The target is a GIY-YIG nuclease family protein from Acidobacteriota, possibly a single domain of it: MDSPFDRKAALRAYKERKVRSGIYGIRLKATGRTWPGSANDLDATRNGQWGVLNEGRHLAKDLQAEWTRLGQDAFEYVVLEVLEPCASPLVLKETLKERKAAWAQRLGGAGEGGR

The starting design is a 65-residue minibinder: SKEIEEMLKAILEKFKELFPSEEEAKELFNEAFDMISKEGFEDPMELVNNMYNFYLFVKEELENQ

This is the structural model for those sequences.
């Protein structure tokens, strides 16, 4: 290493990266059952969800039970809706809440803890 | 939120593995936490997901040096 790690450059690059916000689903391939969720960064959320599920720590207990029983290859990550870019964190949070609730109703379940 | 706190602590430990200085790792973790916690989240798990994604981003940057 010829140069020290530049923390400010890394933080700035991460803050300025292009992200997609929206609603995702974790779908059981065999049945199509889908657990919806919201994400400010849909790509980051895929990595986090897989990690948490593989560690047995997911807050949706029914999803976790099926994941543990069937294994990760039984599931897929699907993007249900991509939101328009939004600079306001408050507006983004409120929009995500509204769109997640709409998708949960369409899919027949609530998001938190899984129905 | 205790589960979320435990996940954040686990991510901090991953940051410490990237740097010879634990103080440097803690400083970066805290700066990232401040930056990311100000984003719009509907689900508090998104804070954990974004912190982990930043960890992966930093790890990739270090491996490419």
């Amino acid at each position: 290493m010829d140069s020290p790690f530049d923390r400010k450059a890394a933080l700035r690059a991460y803050k300025e990266r292009k992200v997609r916000s929206g609603i995702y689903g974790i779908r059981l391939k065999a049945t199509g059952r889908t657990w919806p969720g919201s994400a400010n960064d849909l790509d980051a959320t895929r990595n986090g969800q897989w990690g948490v599920l593989n560690e047995g720590r997911h807050l949706a207990k029914d999803l976790q039970a099926e994941w543990t029983r069937l294994g990760q290859d039984a599931f897929e990550y699907v993007v249900l809706e991509v939101l328009e870019p939004c600079a306001s964190p408050l507006v983004l949070k409120e929009t995500l809440k509204e769109r997640k609730a709409a998708w949960a109703q369409r899919l027949g379940g609530a998001g938190e803890g899984g129905r | 939120s205790k589960e979320i706190e435990e996940m954040l602590k686990a991510i901090l430990e991953k940051f410490k593995e990237l740097f010879p200085s634990e103080e440097e790792a803690k400083e970066l973790f805290n700066e990232a936490f401040d930056m990311i916690s100000k984003e719009g989240f509907e689900d508090p798990m998104e804070l954990v997901n974004n912190m982990y994604n930043f960890y992966l981003f930093v790890k990739e940057e270090l491996e490419n040096q």

The binder's three helices cover a site with two main parts. Helix 2 and the later turns of helix 3 meet the target's N-terminal region, where F5, L11 and Y14 offer nonpolar surface beside the charged R7. Helix 3 also runs along target residues 38 to 52, while helix 1 reaches the neighboring R57 and L59.

All structures and binding effects here are computed predictions, plausible but unmeasured. Each candidate is made from the current lead, the best design so far, and compared with it.

## Candidate 1: N53D

Binder N53, in helix 3, hydrogen-bonds to target Y14 and rests against both Y14 and A44. The N53D variant is predicted to gain a great deal of affinity, and it becomes the current lead. Aspartate keeps those contacts and adds a hydrogen bond to target N47, while binder K14 forms a salt bridge with target E55. A carboxylate is a strong hydrogen-bond acceptor, which may outweigh repulsion from target D41 nearby.

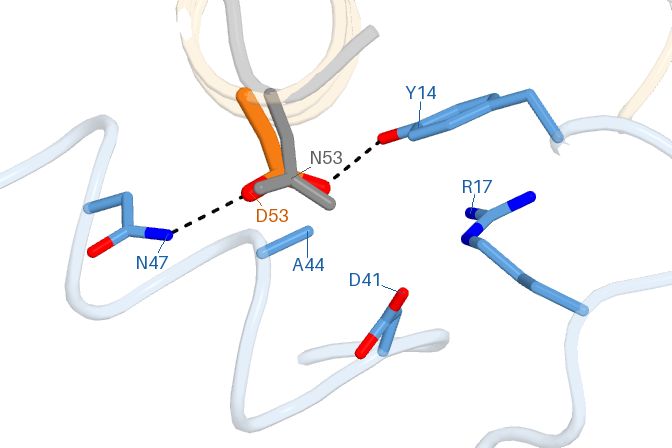
N53D is shown with the old side chain in gray, the new one in orange, and target Y14, D41, A44 and N47 in blue. Throughout, dashed lines are the polar contacts of just the one model drawn; the text follows the consensus of the predictions, so the two can differ.

## Candidate 2: N50H

A turn earlier, binder N50 hydrogen-bonds to target R17 and has a backbone hydrogen bond with target Y14. In the model, N50H likely leaves complex formation unaffected. Histidine preserves both bonds and also touches target A44, apparently adding little. The mutation is not kept.

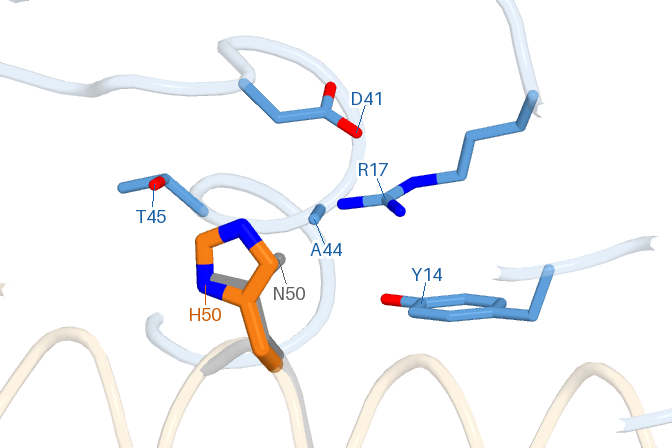
N50H is shown with target Y14, R17 and A44.

## Candidate 3: N49F

Binder N49, in helix 3, lies against target T45, G48 and Q49, hydrogen-bonding to the last. After N49F, the binder is expected to show a gain in affinity over the current lead, so the mutation joins N53D. The ring gives up the hydrogen bond but keeps the packing and extends to target V52. Glycine leaves room on a helix surface, and covering the area around target G48 with a large nonpolar group probably repays the lost bond.

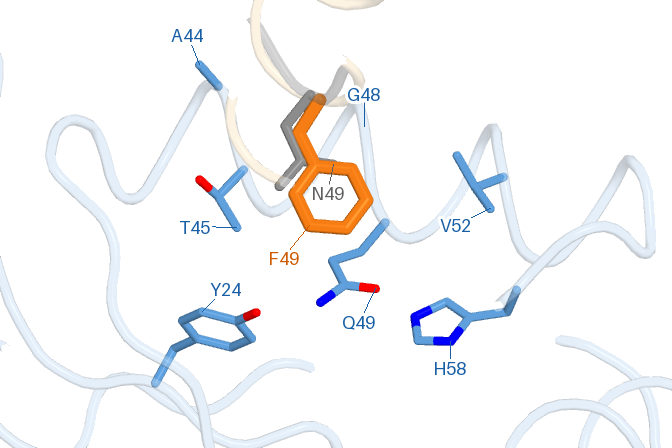
N49F appears beside target T45, G48, Q49 and V52.

## Candidate 4: F41Y/Y52Q

Binder F41, in a loop, touches target N40, and binder Y52, in helix 3, lies across target N47, G48 and G51. The predicted effect of F41Y/Y52Q is to weaken binding, and the pair is dropped. The new tyrosine still meets N40, but glutamine reaches only G48. Lost coverage of the target helix is a plausible cause, though this pair alone cannot assign blame.

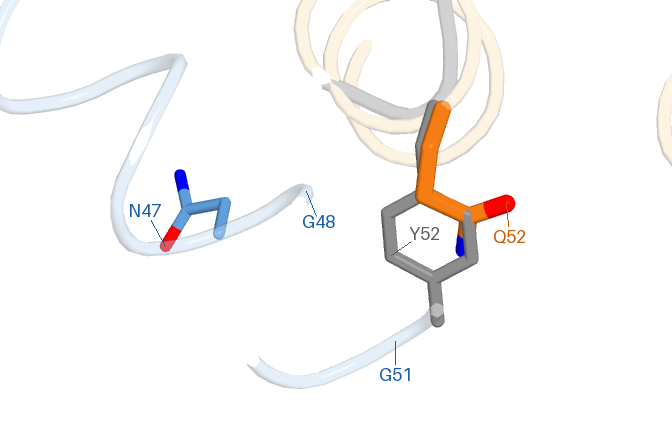
Y52Q is shown with target N47, G48 and G51.

## Candidate 5: I36M

Binder I36, in helix 2, only grazes target Y14. The prediction for I36M on this target is a probable wash. The longer methionine does settle against Y14, but binder M35 loses its contact with that ring, so one contact may simply replace another. Isoleucine stays.

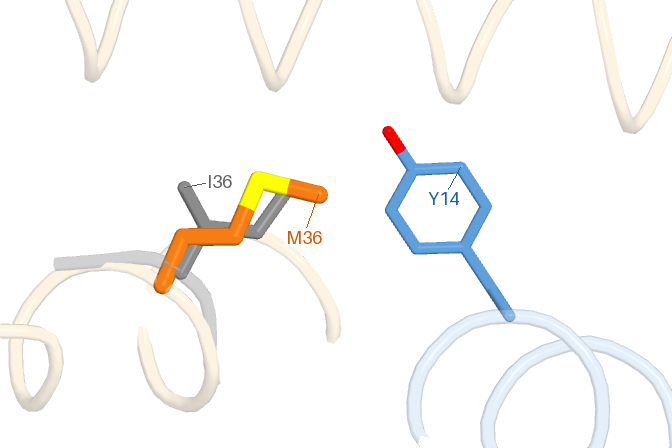
I36M is drawn next to target Y14.

## Candidate 6: E24T

Binder E24, in helix 2, has only marginal contact with target R7. For binding to the target, E24T is computed to be inconsequential. Threonine is just as peripheral, and binder E27 and E31 already pair with that arginine, which may make this charge dispensable. The current lead stands.

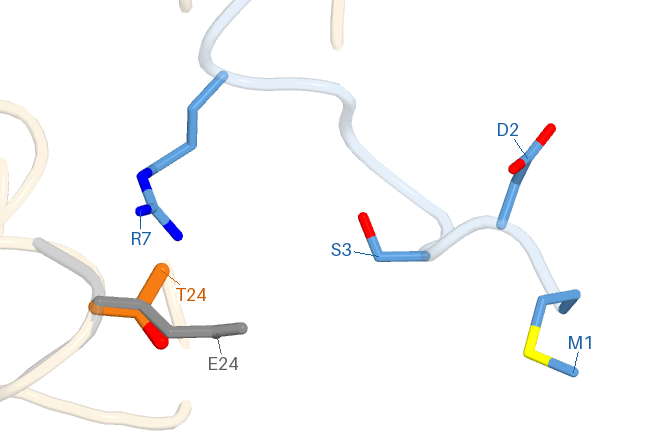
E24T is shown with target M1, D2, S3 and R7.

## Candidate 7: E27P/L56A

Binder E27, in helix 2, forms a salt bridge with target R7, and binder L56, in helix 3, leans on target N47. The E27P/L56A variant loses predicted affinity and is set aside. Both interactions disappear, as does the salt bridge from binder E42 to target K100. Proline also lacks the backbone NH that helical hydrogen bonding uses, so it may strain helix 2. Either mutation, or both, could be responsible.

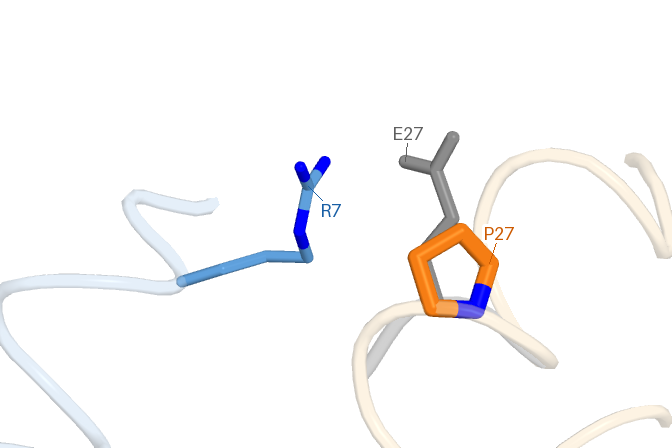
E27P appears beside target R7.

## Candidate 8: F41Y

Binder F41, the loop residue against target N40, now changes alone. F41Y is expected to leave complex formation unaffected and is not adopted. Tyrosine makes the same contact, with no new bond from its hydroxyl to the target. This points to Y52Q as the likely source of the loss in candidate 4.

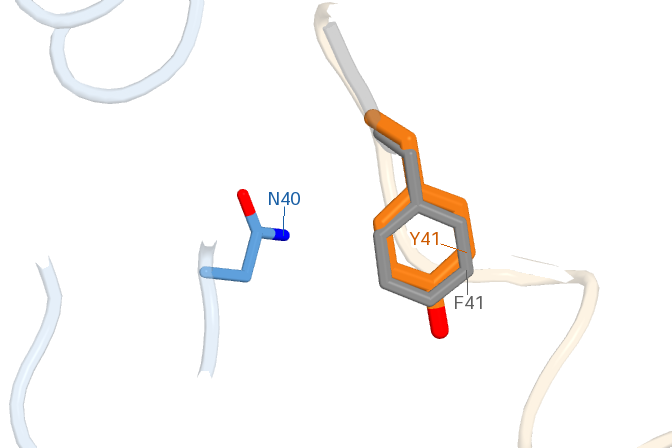
F41Y is drawn with target N40.

## Candidate 9: M35F

Binder M35, in helix 2, nestles among target L11, Y14 and K15. After M35F, the binder is predicted to match the current lead in affinity. Phenylalanine meets the same residues, suggesting that either hydrophobic side chain covers this patch adequately. Methionine is retained.

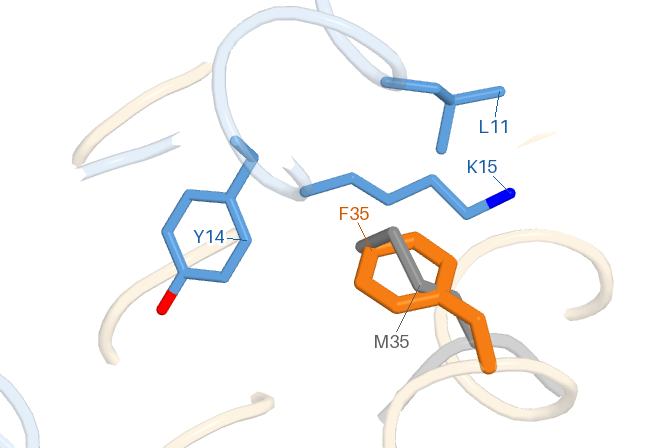
M35F is shown among target L11, Y14 and K15.

## Candidate 10: I36L/L62R

Binder I36 skims target Y14, while binder L62, late in helix 3, contacts target F5. What I36L/L62R does to modelled binding is leave it as is, and neither mutation is kept. Leucine at 36 also scarcely reaches Y14. Arginine still lies against F5, perhaps because its aliphatic stem can stand in for leucine.

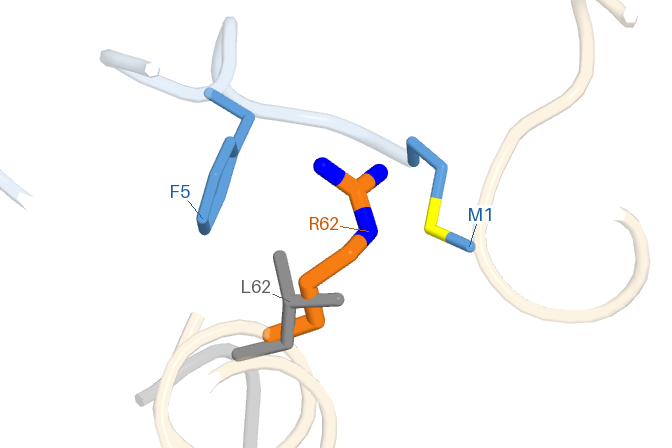
L62R appears with target M1 and F5.

## Candidate 11: Y52H/E61Y

In helix 3, binder Y52 covers target N47, G48 and G51, and binder E61 just brushes target F5. On this target, Y52H/E61Y is a predicted impairment, so the current lead stands. The tyrosine at 61 gains packing against F5, but histidine loses N47. The result fits a preference for the larger ring at 52, although E61Y could also contribute.

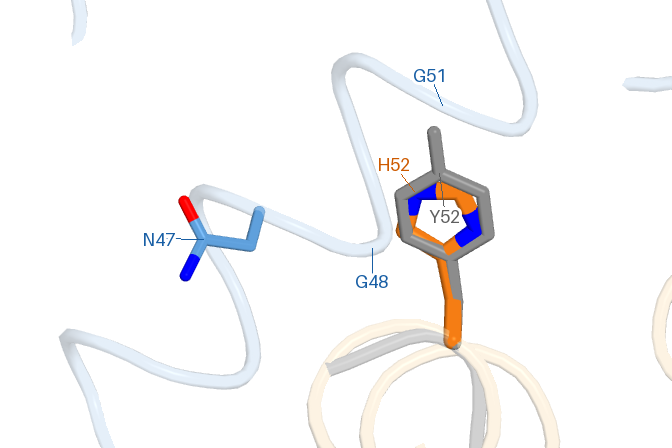
Y52H is shown with target N47, G48 and G51.

## Candidate 12: E3D

Binder E3, early in helix 1, rests against target L59. For binding, E3D is predicted to make no real difference. The shorter aspartate retains both the charge and the contact, so the extra length seems unimportant. Glutamate stays.

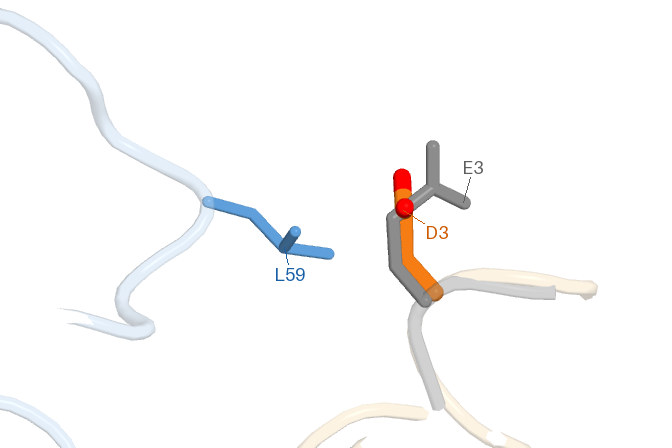
E3D is drawn beside target L59.

## Candidate 13: M7L/A10E

In helix 1, binder M7 contacts target V52, R57 and L59, whereas binder A10 has no lasting contact with the target. The M7L/A10E variant gains predicted affinity and becomes the current lead, carrying N49F and N53D with it.

Leucine keeps R57 and L59 but releases V52. The new glutamate lies along target R57 and forms a salt bridge with it, despite the like charge of target E55 nearby. Elsewhere, binder F49 gains contact with target H58, and binder L56 leaves target N47. The salt bridge is an appealing explanation, but the gain belongs to the pair.

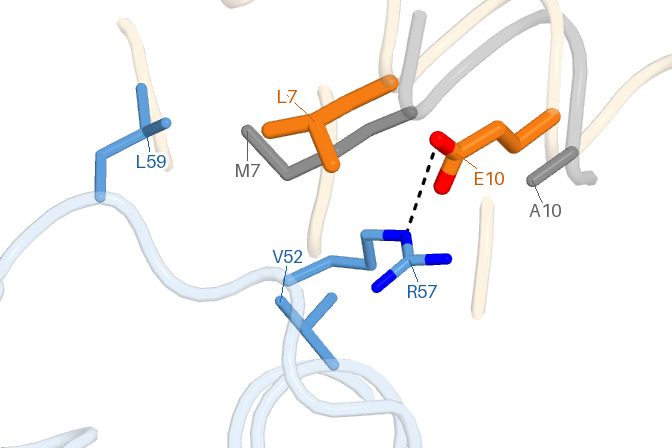
M7L/A10E is shown with target V52, R57 and L59.

## Candidate 14: A32G

Binder A32, in helix 2, hardly reaches target L11. By prediction, A32G likely has no bearing on complex formation, and it is not carried forward. Glycine is equally marginal to the interface. It generally destabilizes helices, but no such cost is evident in this comparison.

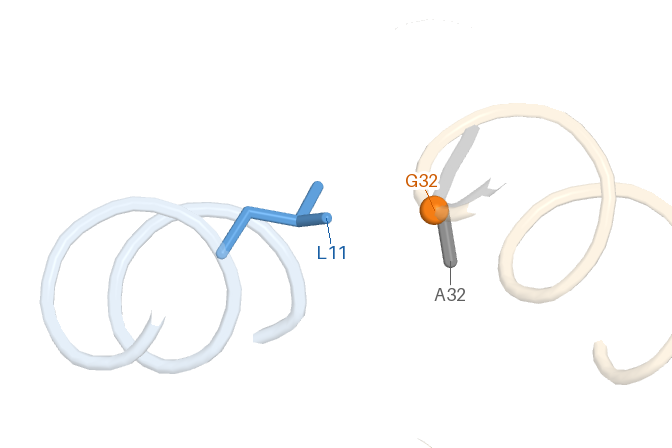
A32G appears near target L11.

## Candidate 15: M35W/F54W

Binder M35 and F54, from helices 2 and 3, share target L11 and Y14, with M35 also touching target K15. After M35W/F54W, computed affinity is on a par with the current lead, which stays. W54 adds target A10, but binder residues 28, 31 and 35 all lose L11. The bulkier rings seem to redistribute the packing without improving it.

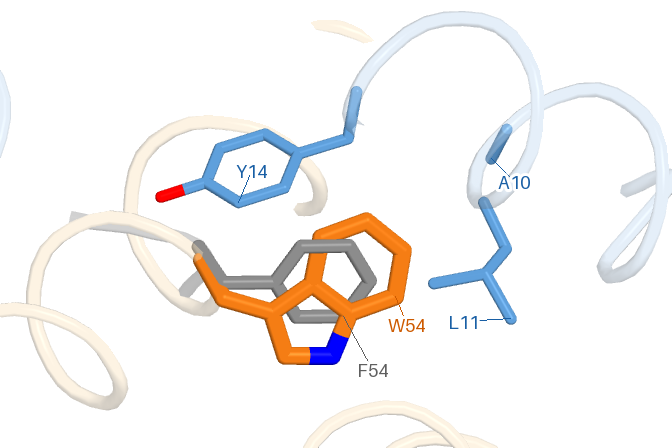
F54W is shown with target A10, L11 and Y14.

## Candidate 16: F19Y

Binder F19, in the loop after helix 1, sits against target F5. The expected effect of F19Y is to leave binding as it is. Tyrosine maintains the contact, suggesting that either ring serves here. Binder E46 also changes partners, with no evident net benefit. Phenylalanine is retained.

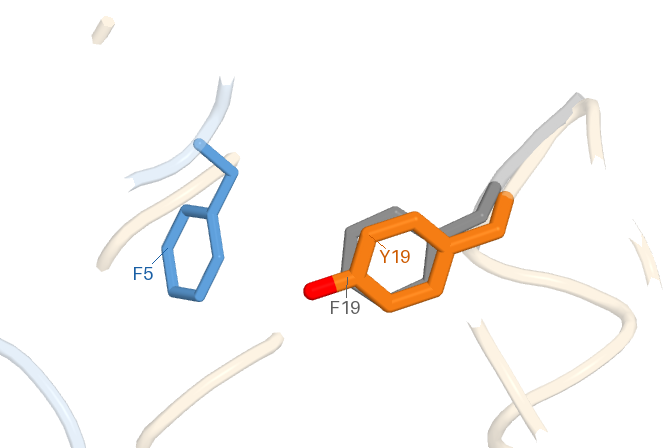
F19Y is drawn next to target F5.

## Candidate 17: N50E

In the current lead, binder N50 engages the target through a backbone hydrogen bond with Y14. N50E is modelled as a probable wash and is not kept. Glutamate preserves that bond and forms a salt bridge with target R17, but it also approaches target D41. Attraction and repulsion may roughly cancel.

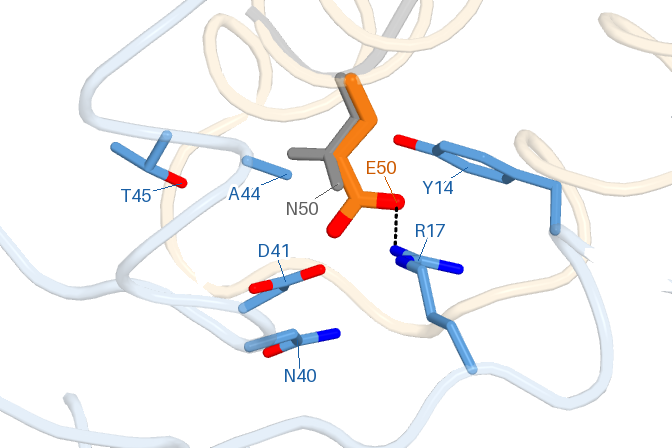
N50E appears with target Y14, R17 and D41.

## Candidate 18: L7V

Binder L7, in helix 1, touches target R57 and L59. For predicted binding, L7V is inconsequential, and leucine stays. The smaller valine keeps R57 and loses L59. This tolerance hints that A10E mattered more in candidate 13, though removing methionine could also have helped.

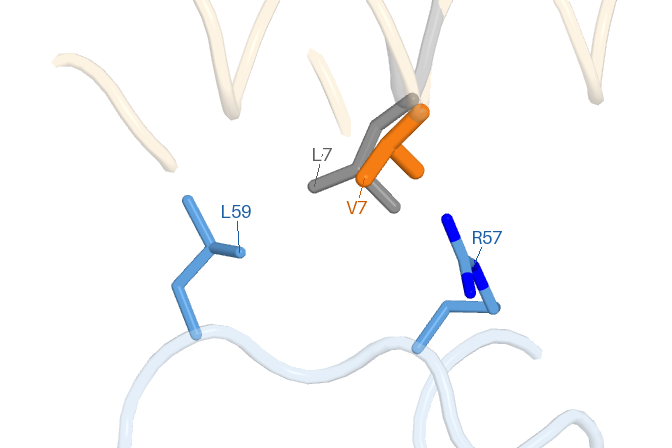
L7V is shown with target R57 and L59.

## What the target wants

The best design is candidate 13, which carries M7L/A10E/N49F/N53D and is predicted to bind far better than the start, with a confidently modelled interface: SKEIEELLKEILEKFKELFPSEEEAKELFNEAFDMISKEGFEDPMELVFNMYDFYLFVKEELENQ

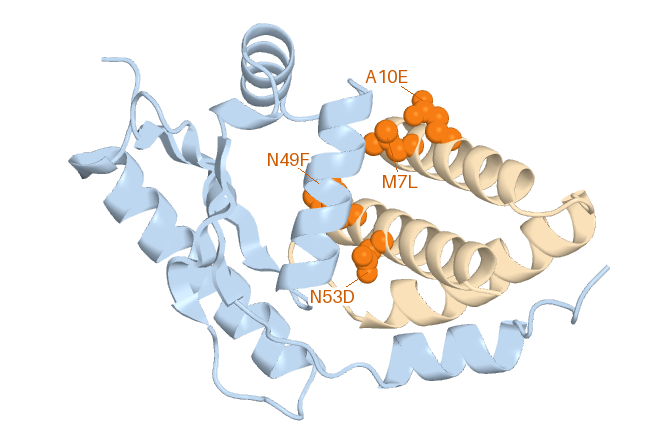
The final complex is shown with the target in pale blue, the binder in pale orange, and the side chains of M7L/A10E/N49F/N53D as orange spheres.

The clearest preferences lie in binder helix 3. The predictions favor aspartate at 53, accepting hydrogen bonds from target Y14 and N47, and phenylalanine at 49, covering the target helix around G48 and V52. They also appear to favor keeping tyrosine at 52, over target G48 and G51. In helix 1, they favor glutamate at 10 together with leucine or valine at 7, both positions facing target R57.

The target's N-terminal region seems more tolerant. Hydrophobic side chains at binder 35 and 54 cover target L11 and Y14, and an aromatic ring at 19 meets target F5, but enlarging them brings no predicted gain. Binder E27 and E31 supply negative charge for target R7. Binder E42, E46 and F57 also sit in the interface, though their preferences are untested.

The predictions argue against smaller polar residues at binder 52, and against combining proline at 27 with alanine at 56. They give no reward for extra contacts at 36 or 50, where a new interaction seems to add little, displace an existing one or bring a competing charge.